Changing a helical minibinder against a bacterial NucS domain

The starting design is a small helical protein that sets its second and third helices against loops and a short helical stretch of its target, the bacterial Endonuclease NucS C-terminal domain-containing protein. Its first helix touches one edge of the site.

Target sequence: MAIEAGIIDLLTKKELTVLGKWDYISHQVVASPFKPIDYMDKMDIFGYKFIPGYSTISKYLIIEIKKGKASINAVEQLMKYVDWVNQEYSFGDYSMINAFLVAHDIPKEVIDFRNKHGKRNYIKGRRPVIPTEWNNIRLIKYSFDKVNKKLKFEEVK

Starting binder: MTKEEVFEKREKELYEEFAGYSPRLHQYILRVIRKSEDMEDVEFYLERNARRLGVDLEEVREFLREFIKEVKEAEQ

This is the structural model for those sequences.
């Protein structure tokens, strides 16, 4: 089973999960013939949502998916996507970015790496200017509930 | 007009009158208006990113001045 397709289905149907609800979802099947290489346009899932009642985007979604065990490389790749979205879409406001790494298993070394290296410093506000830290790479284990035929998610701290 | 109605009107005008701007730039402009107190803030935010965005502030300045003014009047 393609876990990516299952996650896209949940998001498209706007099911409430730890991944949130989003107004627009894009995935690599729709977006690009390119393989995952050094290009940032091959995110597994990209999305956004509006301020309620407006067509102004308030938040961006990035999801990196590993079918089995997550690796440090997966966190590094997700951070590259976070930086690209910050540069090209949020223009310095990392707080707009919701980033998830979803895998069947998330080893302690990946958790430790996220805690140590999954951070960015940025400037928030103008009156006053506030140096701020973004550290919101969220790590999500998935499993399949065979009885109910549903994906289940558990956030790992 | 309510703040919501101002945004609906000016957002449409932004898309139509500045159609050559990228969707990313349109969204950034809307966000800048929402977080700014006055035109000084608007210019500060846009100048910070002007080179990367390719925006010509002179071209868009009067539109933005009217936009932020109407938003702030609607908030009173």
């Amino acid at each position: 089973m393609a876990i990516e397709a299952g996650i896209i289905d949940l998001l498209t149907k706007k099911e409430l999960t730890v991944l949130g609800k989003w107004d627009y979802i894009s995935h690599q099947v729709v977006a690009s013939p390119f393989k995952p290489i050094d290009y940032m346009d091959k995110m597994d899932i990209f999305g956004y949502k509006f301020i309620p009642g407006y067509s102004t985007i308030s938040k961006y979604l990035i999801i990196e998916i590993k079918k089995g065990k997550a690796s440090i490389n997966a966190v590094e790749q997700l951070m590259k996507y976070v930086d690209w979205v910050n540069q090209e879409y949020s223009f310095g406001d990392y707080s707009m970015i919701n980033a998830f790494l979803v895998a069947h298993d998330i080893p302690k070394e990946v958790i430790d790496f996220r805690n140590k290296h999954g951070k960015r410093n940025y400037i928030k506000g103008r009156r006053p200017v506030i140096p701020t830290e973004w550290n919101n790479i969220r790590l999500i284990k998935y499993s399949f509930d065979k009885v109910n035929k549903k994906l289940k998610f558990e956030e790992v701290k | 007009m309510t703040k919501e109605e101002v945004f609906e009107k000016r957002e449409k005008e932004l898309y139509e009158e500045f159609a050559g701007y990228s969707p990313r730039l349109h969204q950034y402009i809307l966000r800048v208006i929402r977080k700014s107190e006055d035109m000084e803030d608007v210019e500060f935010y846009l100048e910070r990113n002007a080179r990367r965005l390719g925006v010509d502030l002179e071209e868009v300045r009067e539109f933005l001045r009217e936009f932020i003014k109407e938003v702030k009047e609607a908030e009173q």

The binder's Glu4, Phe7 and Arg34 gather around target Tyr54, while its Arg24, Tyr28 and Leu53 meet target Phe91. Binder Asp38, Glu40 and Asp41 form salt bridges in the target's Arg126–Arg127 loop.

All structures and outcomes here are computed, with no affinity measured. Each step changes binder residues in the incumbent, the best design so far, and is judged against it.

What does Tyr45→Trp do in the third helix? It is predicted to improve binding. The tyrosine only grazes target Gly125 and Arg126, whereas tryptophan rests against both, probably because its larger ring reaches further. Binder Pro23 and Gln27 also pick up contacts with target Phe34. This variant becomes the incumbent.

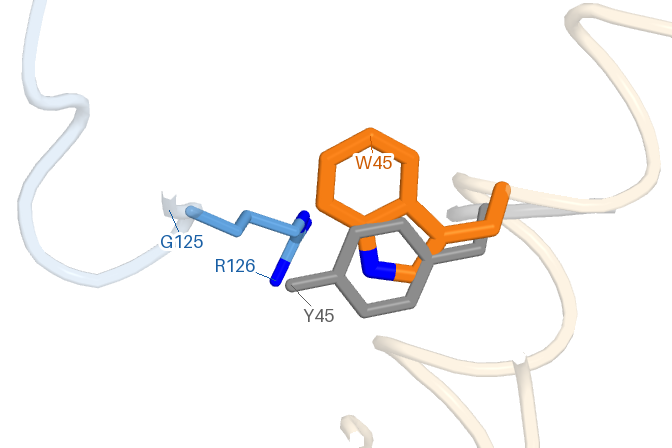
Tyr45→Trp beside target Gly125 and Arg126, with the old side chain gray, the new one orange and target residues blue. The close-ups each come from a single predicted structure, whose polar contacts are dashed; the text follows the consensus of the predictions, so the two can differ.

How does Tyr28→Met + Asn49→Tyr fare? The pair is predicted to weaken binding and is dropped. Both original residues lie against target Phe91, and the variant has no reliable placement. Removing one ring and adding another may spoil the fit around that phenylalanine, but the two effects cannot be separated.

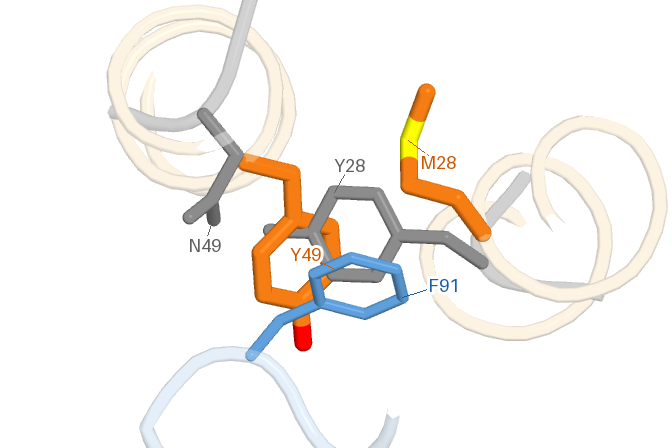
Tyr28→Met + Asn49→Tyr near target Phe91.

What comes of Asp41→Glu? It is predicted to be severely damaging. The aspartate forms salt bridges with target Arg126 and Arg127, and with glutamate the complex becomes uncertain. The charge is unchanged and the side chain just one carbon longer, which suggests that the position of the carboxylate matters. Asp41 stays.

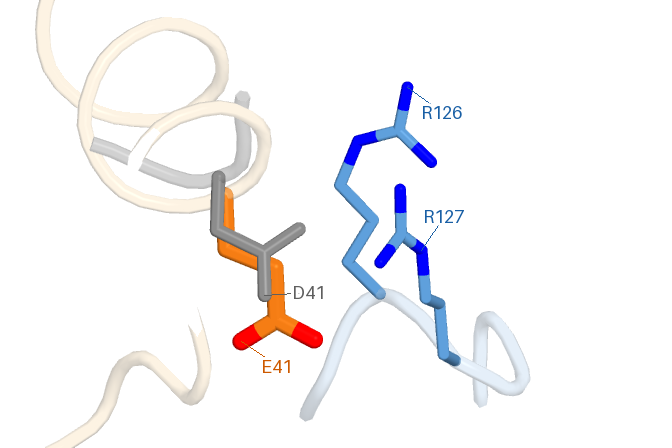
Asp41→Glu with target Arg126 and Arg127.

And Arg52→Pro, further along that helix? Binding is predicted to weaken sharply, so the incumbent stands. Arginine leans on target Gln87 and hydrogen-bonds to its backbone. Proline can donate no such bond and tends to distort helices, either of which could explain why no dependable complex emerges.

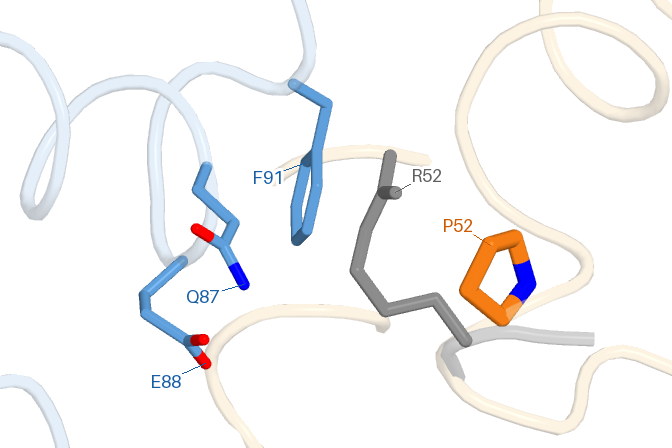
Arg52→Pro near target Gln87, Glu88 and Phe91.

What happens with Arg34→Asn in the second helix? This is predicted to impair binding badly and is discarded. The long arginine lies across target Ile51, Tyr54 and Thr56 and hydrogen-bonds to the threonine. Short, polar asparagine probably cannot cover that largely hydrophobic patch, and the binder's position is left unresolved.

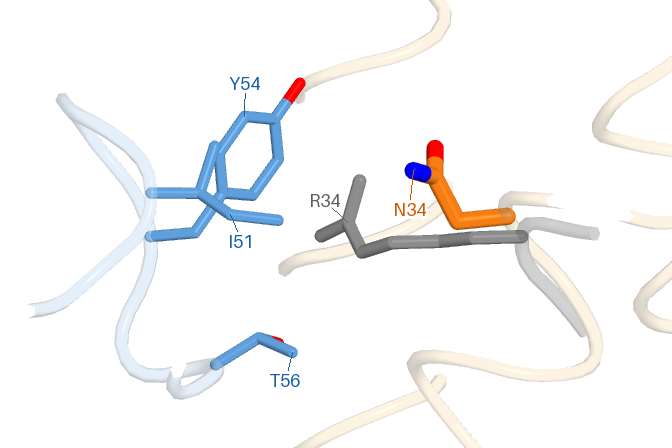
Arg34→Asn facing target Ile51, Tyr54 and Thr56.

What about Arg34→Phe? It is predicted to be advantageous and is carried forward. The ring keeps the packing on target Ile51 and Tyr54 while giving up the bond to Thr56. Elsewhere, binder Lys3 reaches target Tyr54, Glu11 loses its hydrogen bond to target Ser55, and Gln27 slips off target Thr56. Read with the asparagine result, this suggests that nonpolar bulk counts for more here than hydrogen bonding.

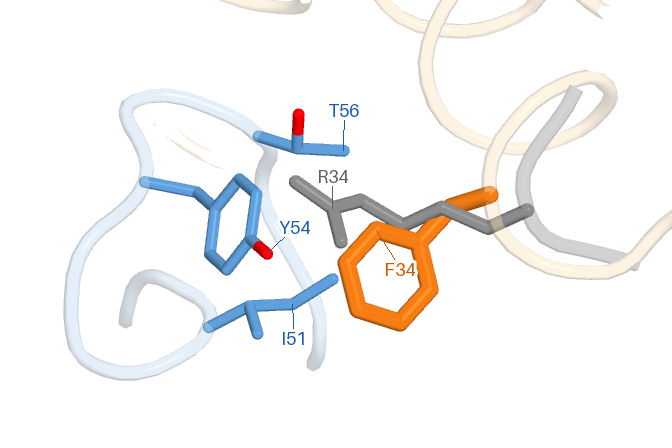
Arg34→Phe facing target Ile51, Tyr54 and Thr56.

Where does Glu4→Phe + Asn49→Met lead? The combination is predicted to weaken binding greatly and is not kept. Phe4 adds target Gly53 to the existing Tyr54 contact, and Met49 sits more firmly on target Phe91. However, binder Arg24 leaves Phe91 and Arg52 loses its bond to the target's Gln87 backbone. Those losses may outweigh the new contacts, though neither change can be singled out.

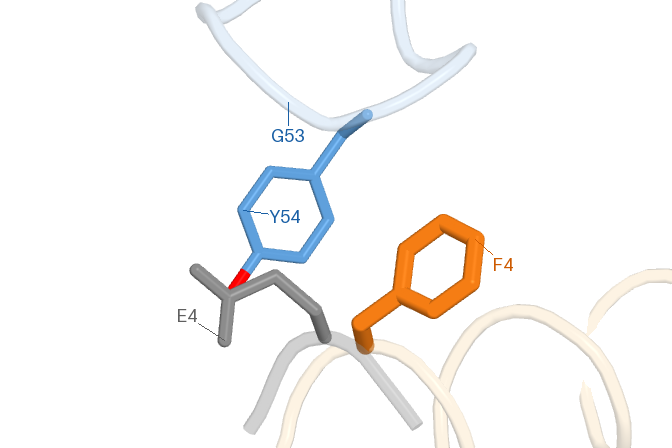
Glu4→Phe beside target Gly53 and Tyr54.

How does the first helix take Glu11→Pro? The change is predicted to be highly damaging, and Glu11 remains. The glutamate merely brushes target Ser55, so lost contact hardly explains the variant's uncertain placement. Proline in mid-helix may disturb the binder's own structure.

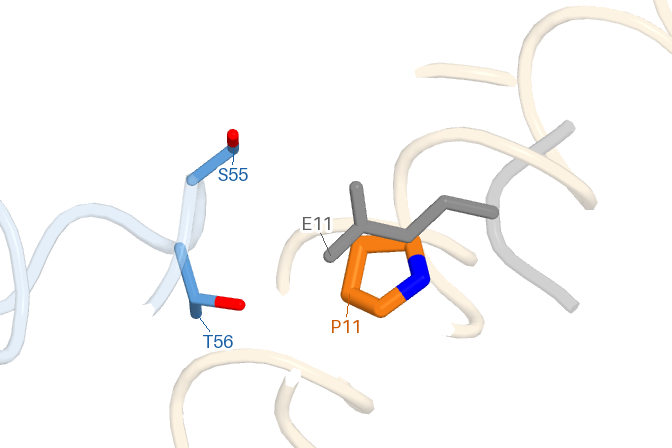
Glu11→Pro, overlaid on the incumbent's pose, near target Ser55 and Thr56.

What follows from Glu11→Leu + Glu37→Ala + Asp38→Glu + Asp41→Ala? Together they are predicted to impair binding severely and are set aside. No trustworthy complex forms. Ala41 cannot replace the salt bridges to target Arg126 and Arg127, and Glu38 lengthens another partner of Arg127. Disruption of this charged patch is plausible, but the set also removes Glu11 and Glu37, which have little or no target contact.

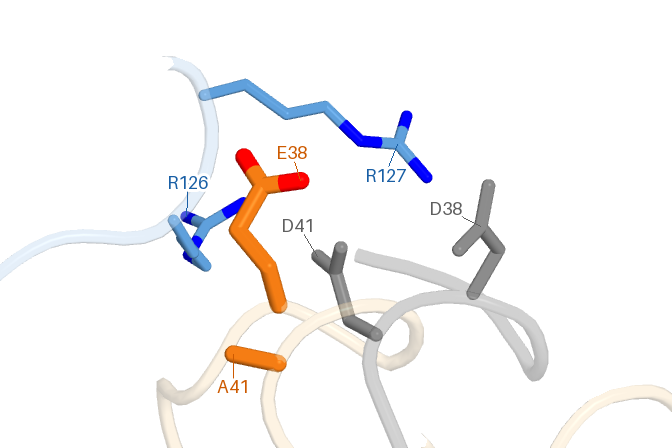
Asp41→Ala + Asp38→Glu, overlaid on the incumbent's pose, with target Arg126 and Arg127.

What is the effect of Tyr21→Leu + Trp45→Tyr + Val60→Ile + Ile68→Phe? The set is predicted to weaken binding, leaving the incumbent in place. Binder positions 21, 60 and 68 make no lasting target contact, and Tyr45 again only skims target Gly125 and Arg126. That looser fit may contribute, despite new packing by binder Leu25 and Asn49 on target Phe91, but the other changes could act through the fold.

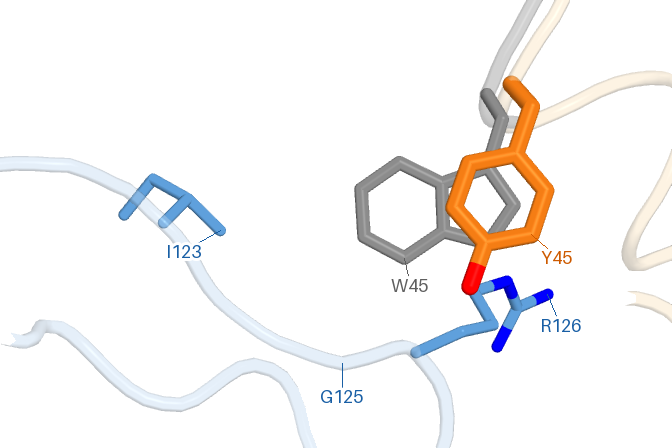
Trp45→Tyr near target Ile123, Gly125 and Arg126.

How about Lys3→Leu + Gln27→Leu + Asn49→Leu + Arg52→Ser? Binding is predicted to be much weaker, and none is retained. Binder Gln27 hydrogen-bonds to the target backbone at Ser55 and Ile57, which leucine's side chain cannot do, and serine is probably too short to replace Arg52 at target Gln87. With no credible pose, the effects of Leu3 near target Tyr54 and Leu49 near target Phe91 are unknown.

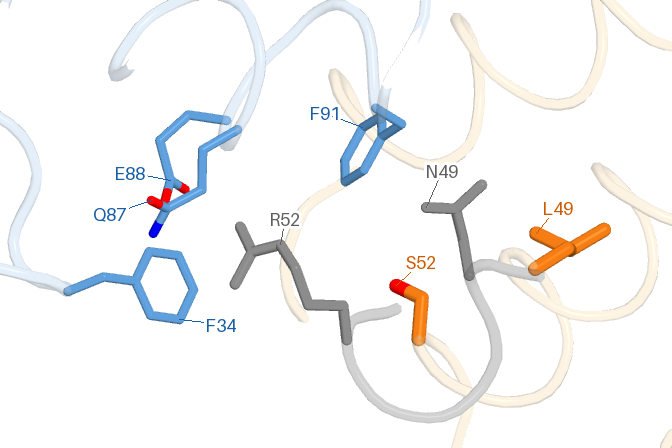
Arg52→Ser + Asn49→Leu, overlaid on the incumbent's pose, with target Phe34, Gln87, Glu88 and Phe91.

What does Glu11→Val bring? It is predicted to impair binding heavily and is dropped. Again the binder finds no settled position, which the faint contact with target Ser55 does not explain. Valine, like proline, suits helices poorly, so the cause may lie within the binder.

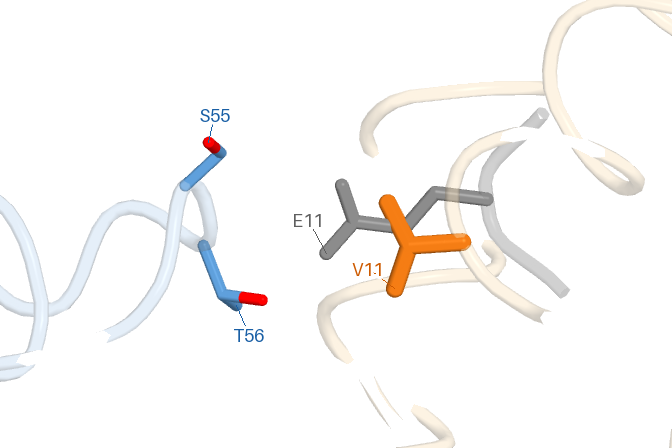
Glu11→Val, overlaid on the incumbent's pose, near target Ser55 and Thr56.

How does Asp41→Leu compare? A large weakening of binding is predicted, so aspartate stays. Leucine still lies against target Arg126 but forms no salt bridge with it or Arg127. Alongside the glutamate result, this implies that the position needs both negative charge and a short reach.

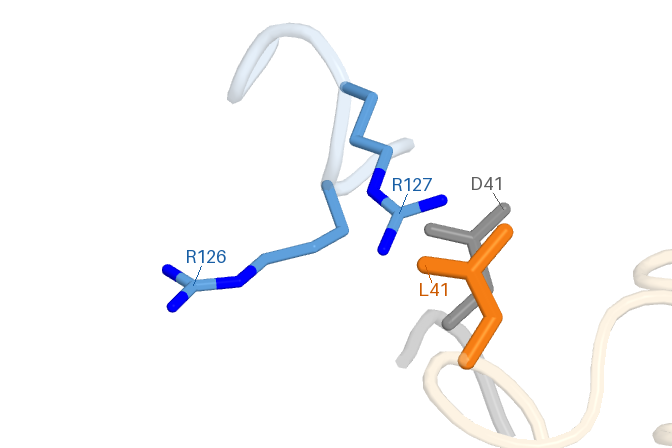
Asp41→Leu with target Arg126 and Arg127.

What results from Gln27→Pro? It is predicted to be very damaging and is not adopted. Proline lacks the amide that bonds to the target backbone at Ser55 and Ile57, and it may also kink the second helix. The modelled complex is unreliable.

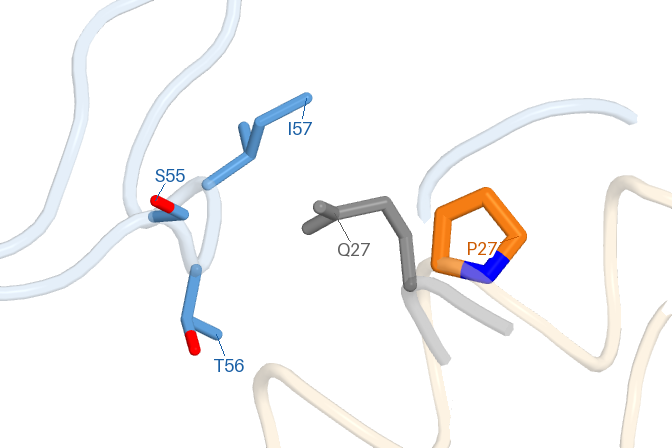
Gln27→Pro, overlaid on the incumbent's pose, near target Ser55, Thr56 and Ile57.

What do Val55→Gly + Val60→Ile do, in a loop and the fourth helix? They are predicted to strengthen binding, and both enter the incumbent. Neither position holds a steady target contact before or after. Binder Gln27 and Phe34 now settle on target Thr56, while Leu53 leaves target Phe91. A more flexible loop or altered internal packing might shift the helices, but the contacts do not establish a cause.

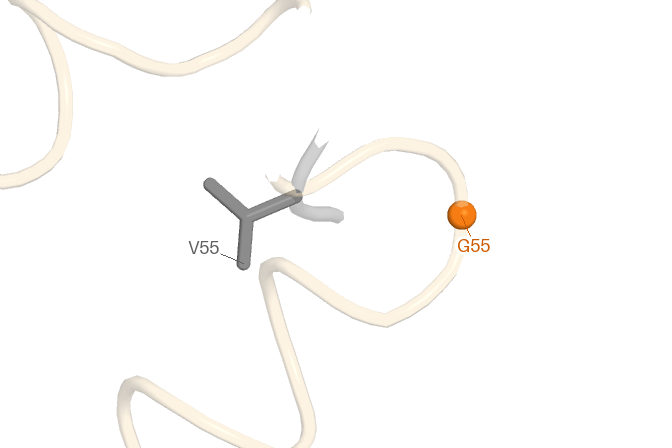
Val55→Gly, with the old binder overlaid on the new pose and no target residue near enough to draw.

How does Glu4→Pro + Tyr21→Leu + Trp45→Tyr + Leu64→Ala turn out? This set is predicted to improve binding and becomes the incumbent. Pro4, near the start of its helix where proline fits more easily, keeps touching target Tyr54. Tyr45 holds target Arg126 but not Gly125, and Leu21 and Ala64 stay off the interface.

Binder Arg24 and Arg31 gain hydrogen bonds to target Tyr89 and Tyr60 respectively, and Arg52 gains a salt bridge to target Glu88. These may underlie the gain, though no single change can be credited. Tyr21→Leu + Trp45→Tyr also appeared in an earlier losing set, so the surrounding sequence evidently matters.

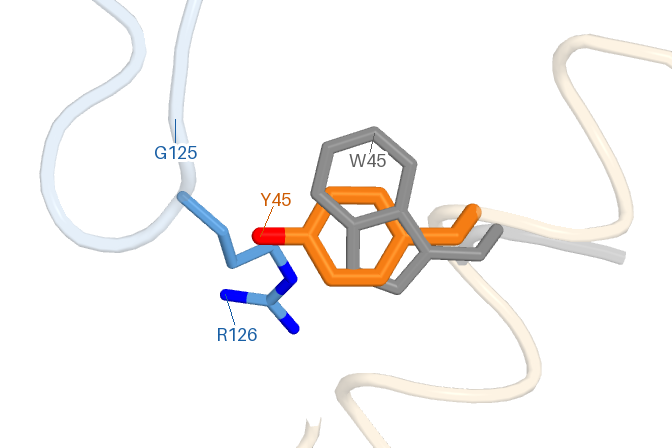
Trp45→Tyr beside target Gly125 and Arg126.

What happens with Gln27→Gly? Binding is predicted to weaken drastically, and glutamine is kept. Glycine loses the bonds to the target backbone at Ser55 and Ile57, along with the packing on Thr56 and Ile57. The recently gained bonds of binder Arg31 and Arg52 also disappear, although Glu11 and Asn49 form new ones. Gln27 appears to anchor the wider interface.

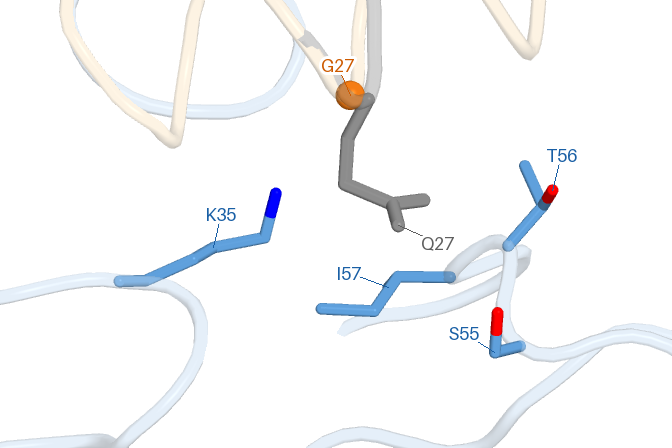
Gln27→Gly near target Lys35, Ser55, Thr56 and Ile57.

Where does Phe7→Lys + Glu11→Asp + Leu25→Val + Tyr28→Phe leave the design? It is predicted to impair binding greatly, so the incumbent holds. Lys7 removes a ring from target Tyr54, Val25 and Phe28 trim side chains resting on target Phe91, and Asp11 is another poor helix former. Any of these could contribute, and the pose is too uncertain to tell.

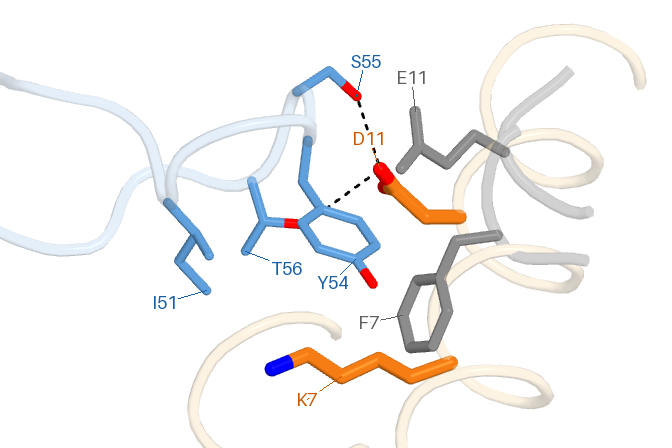
Glu11→Asp + Phe7→Lys near target Ile51, Tyr54, Ser55 and Thr56.

And Arg31→Ala + Phe44→Met + Tyr45→Gly + Arg48→Ser? The group is predicted to be severely damaging and is discarded. Binder Arg31 bonds to target Tyr60 and the Tyr89 backbone, Phe44 and Tyr45 flank target Arg126, and Arg48 rests on target Ile123. Stripping away so much side chain probably explains the lack of a convincing complex, without showing which loss matters most.

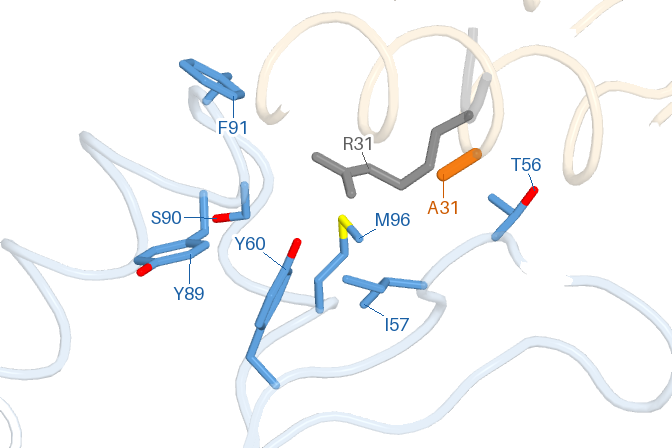
Arg31→Ala near target Thr56, Ile57, Tyr60, Tyr89, Ser90, Phe91 and Met96.

The best design overall carries Glu4→Pro + Tyr21→Leu + Arg34→Phe + Val55→Gly + Val60→Ile + Leu64→Ala, with position 45 back at tyrosine. It is predicted to bind far better than the start, through a confidently modelled interface.

Final binder: MTKPEVFEKREKELYEEFAGLSPRLHQYILRVIFKSEDMEDVEFYLERNARRLGGDLEEIREFAREFIKEVKEAEQ

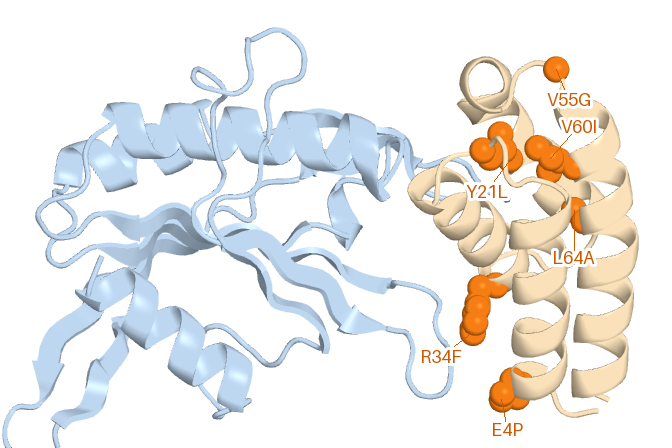
The whole final complex, with the target pale blue, the binder pale orange and side chains that differ from the start as orange spheres.

What does this target want from a binder? The predictions favor nonpolar cover for target Ile51 and Tyr54, supplied by binder Phe34 with Phe7 alongside. They favor glutamine at binder position 27 to bond with the target loop's backbone, and aspartate at 41, supported by Asp38 and Glu40, against target Arg126 and Arg127. Rings at binder positions 44 and 45 lie on that same loop, with tryptophan or tyrosine at 45 depending on context. Binder Arg24, Arg31 and Arg52 bond to the target's Gln87–Tyr89 stretch, while Leu25 and Tyr28 cover target Phe91, although of these only Arg52 is changed on its own.

The predictions argue against a short polar residue at binder position 34, a longer or uncharged one at 41, and proline at 11, 27 or 52. They also favor keeping Glu11 despite its faint contact, and give no support to adding hydrophobic residues at the expense of existing hydrogen bonds to the target's backbone.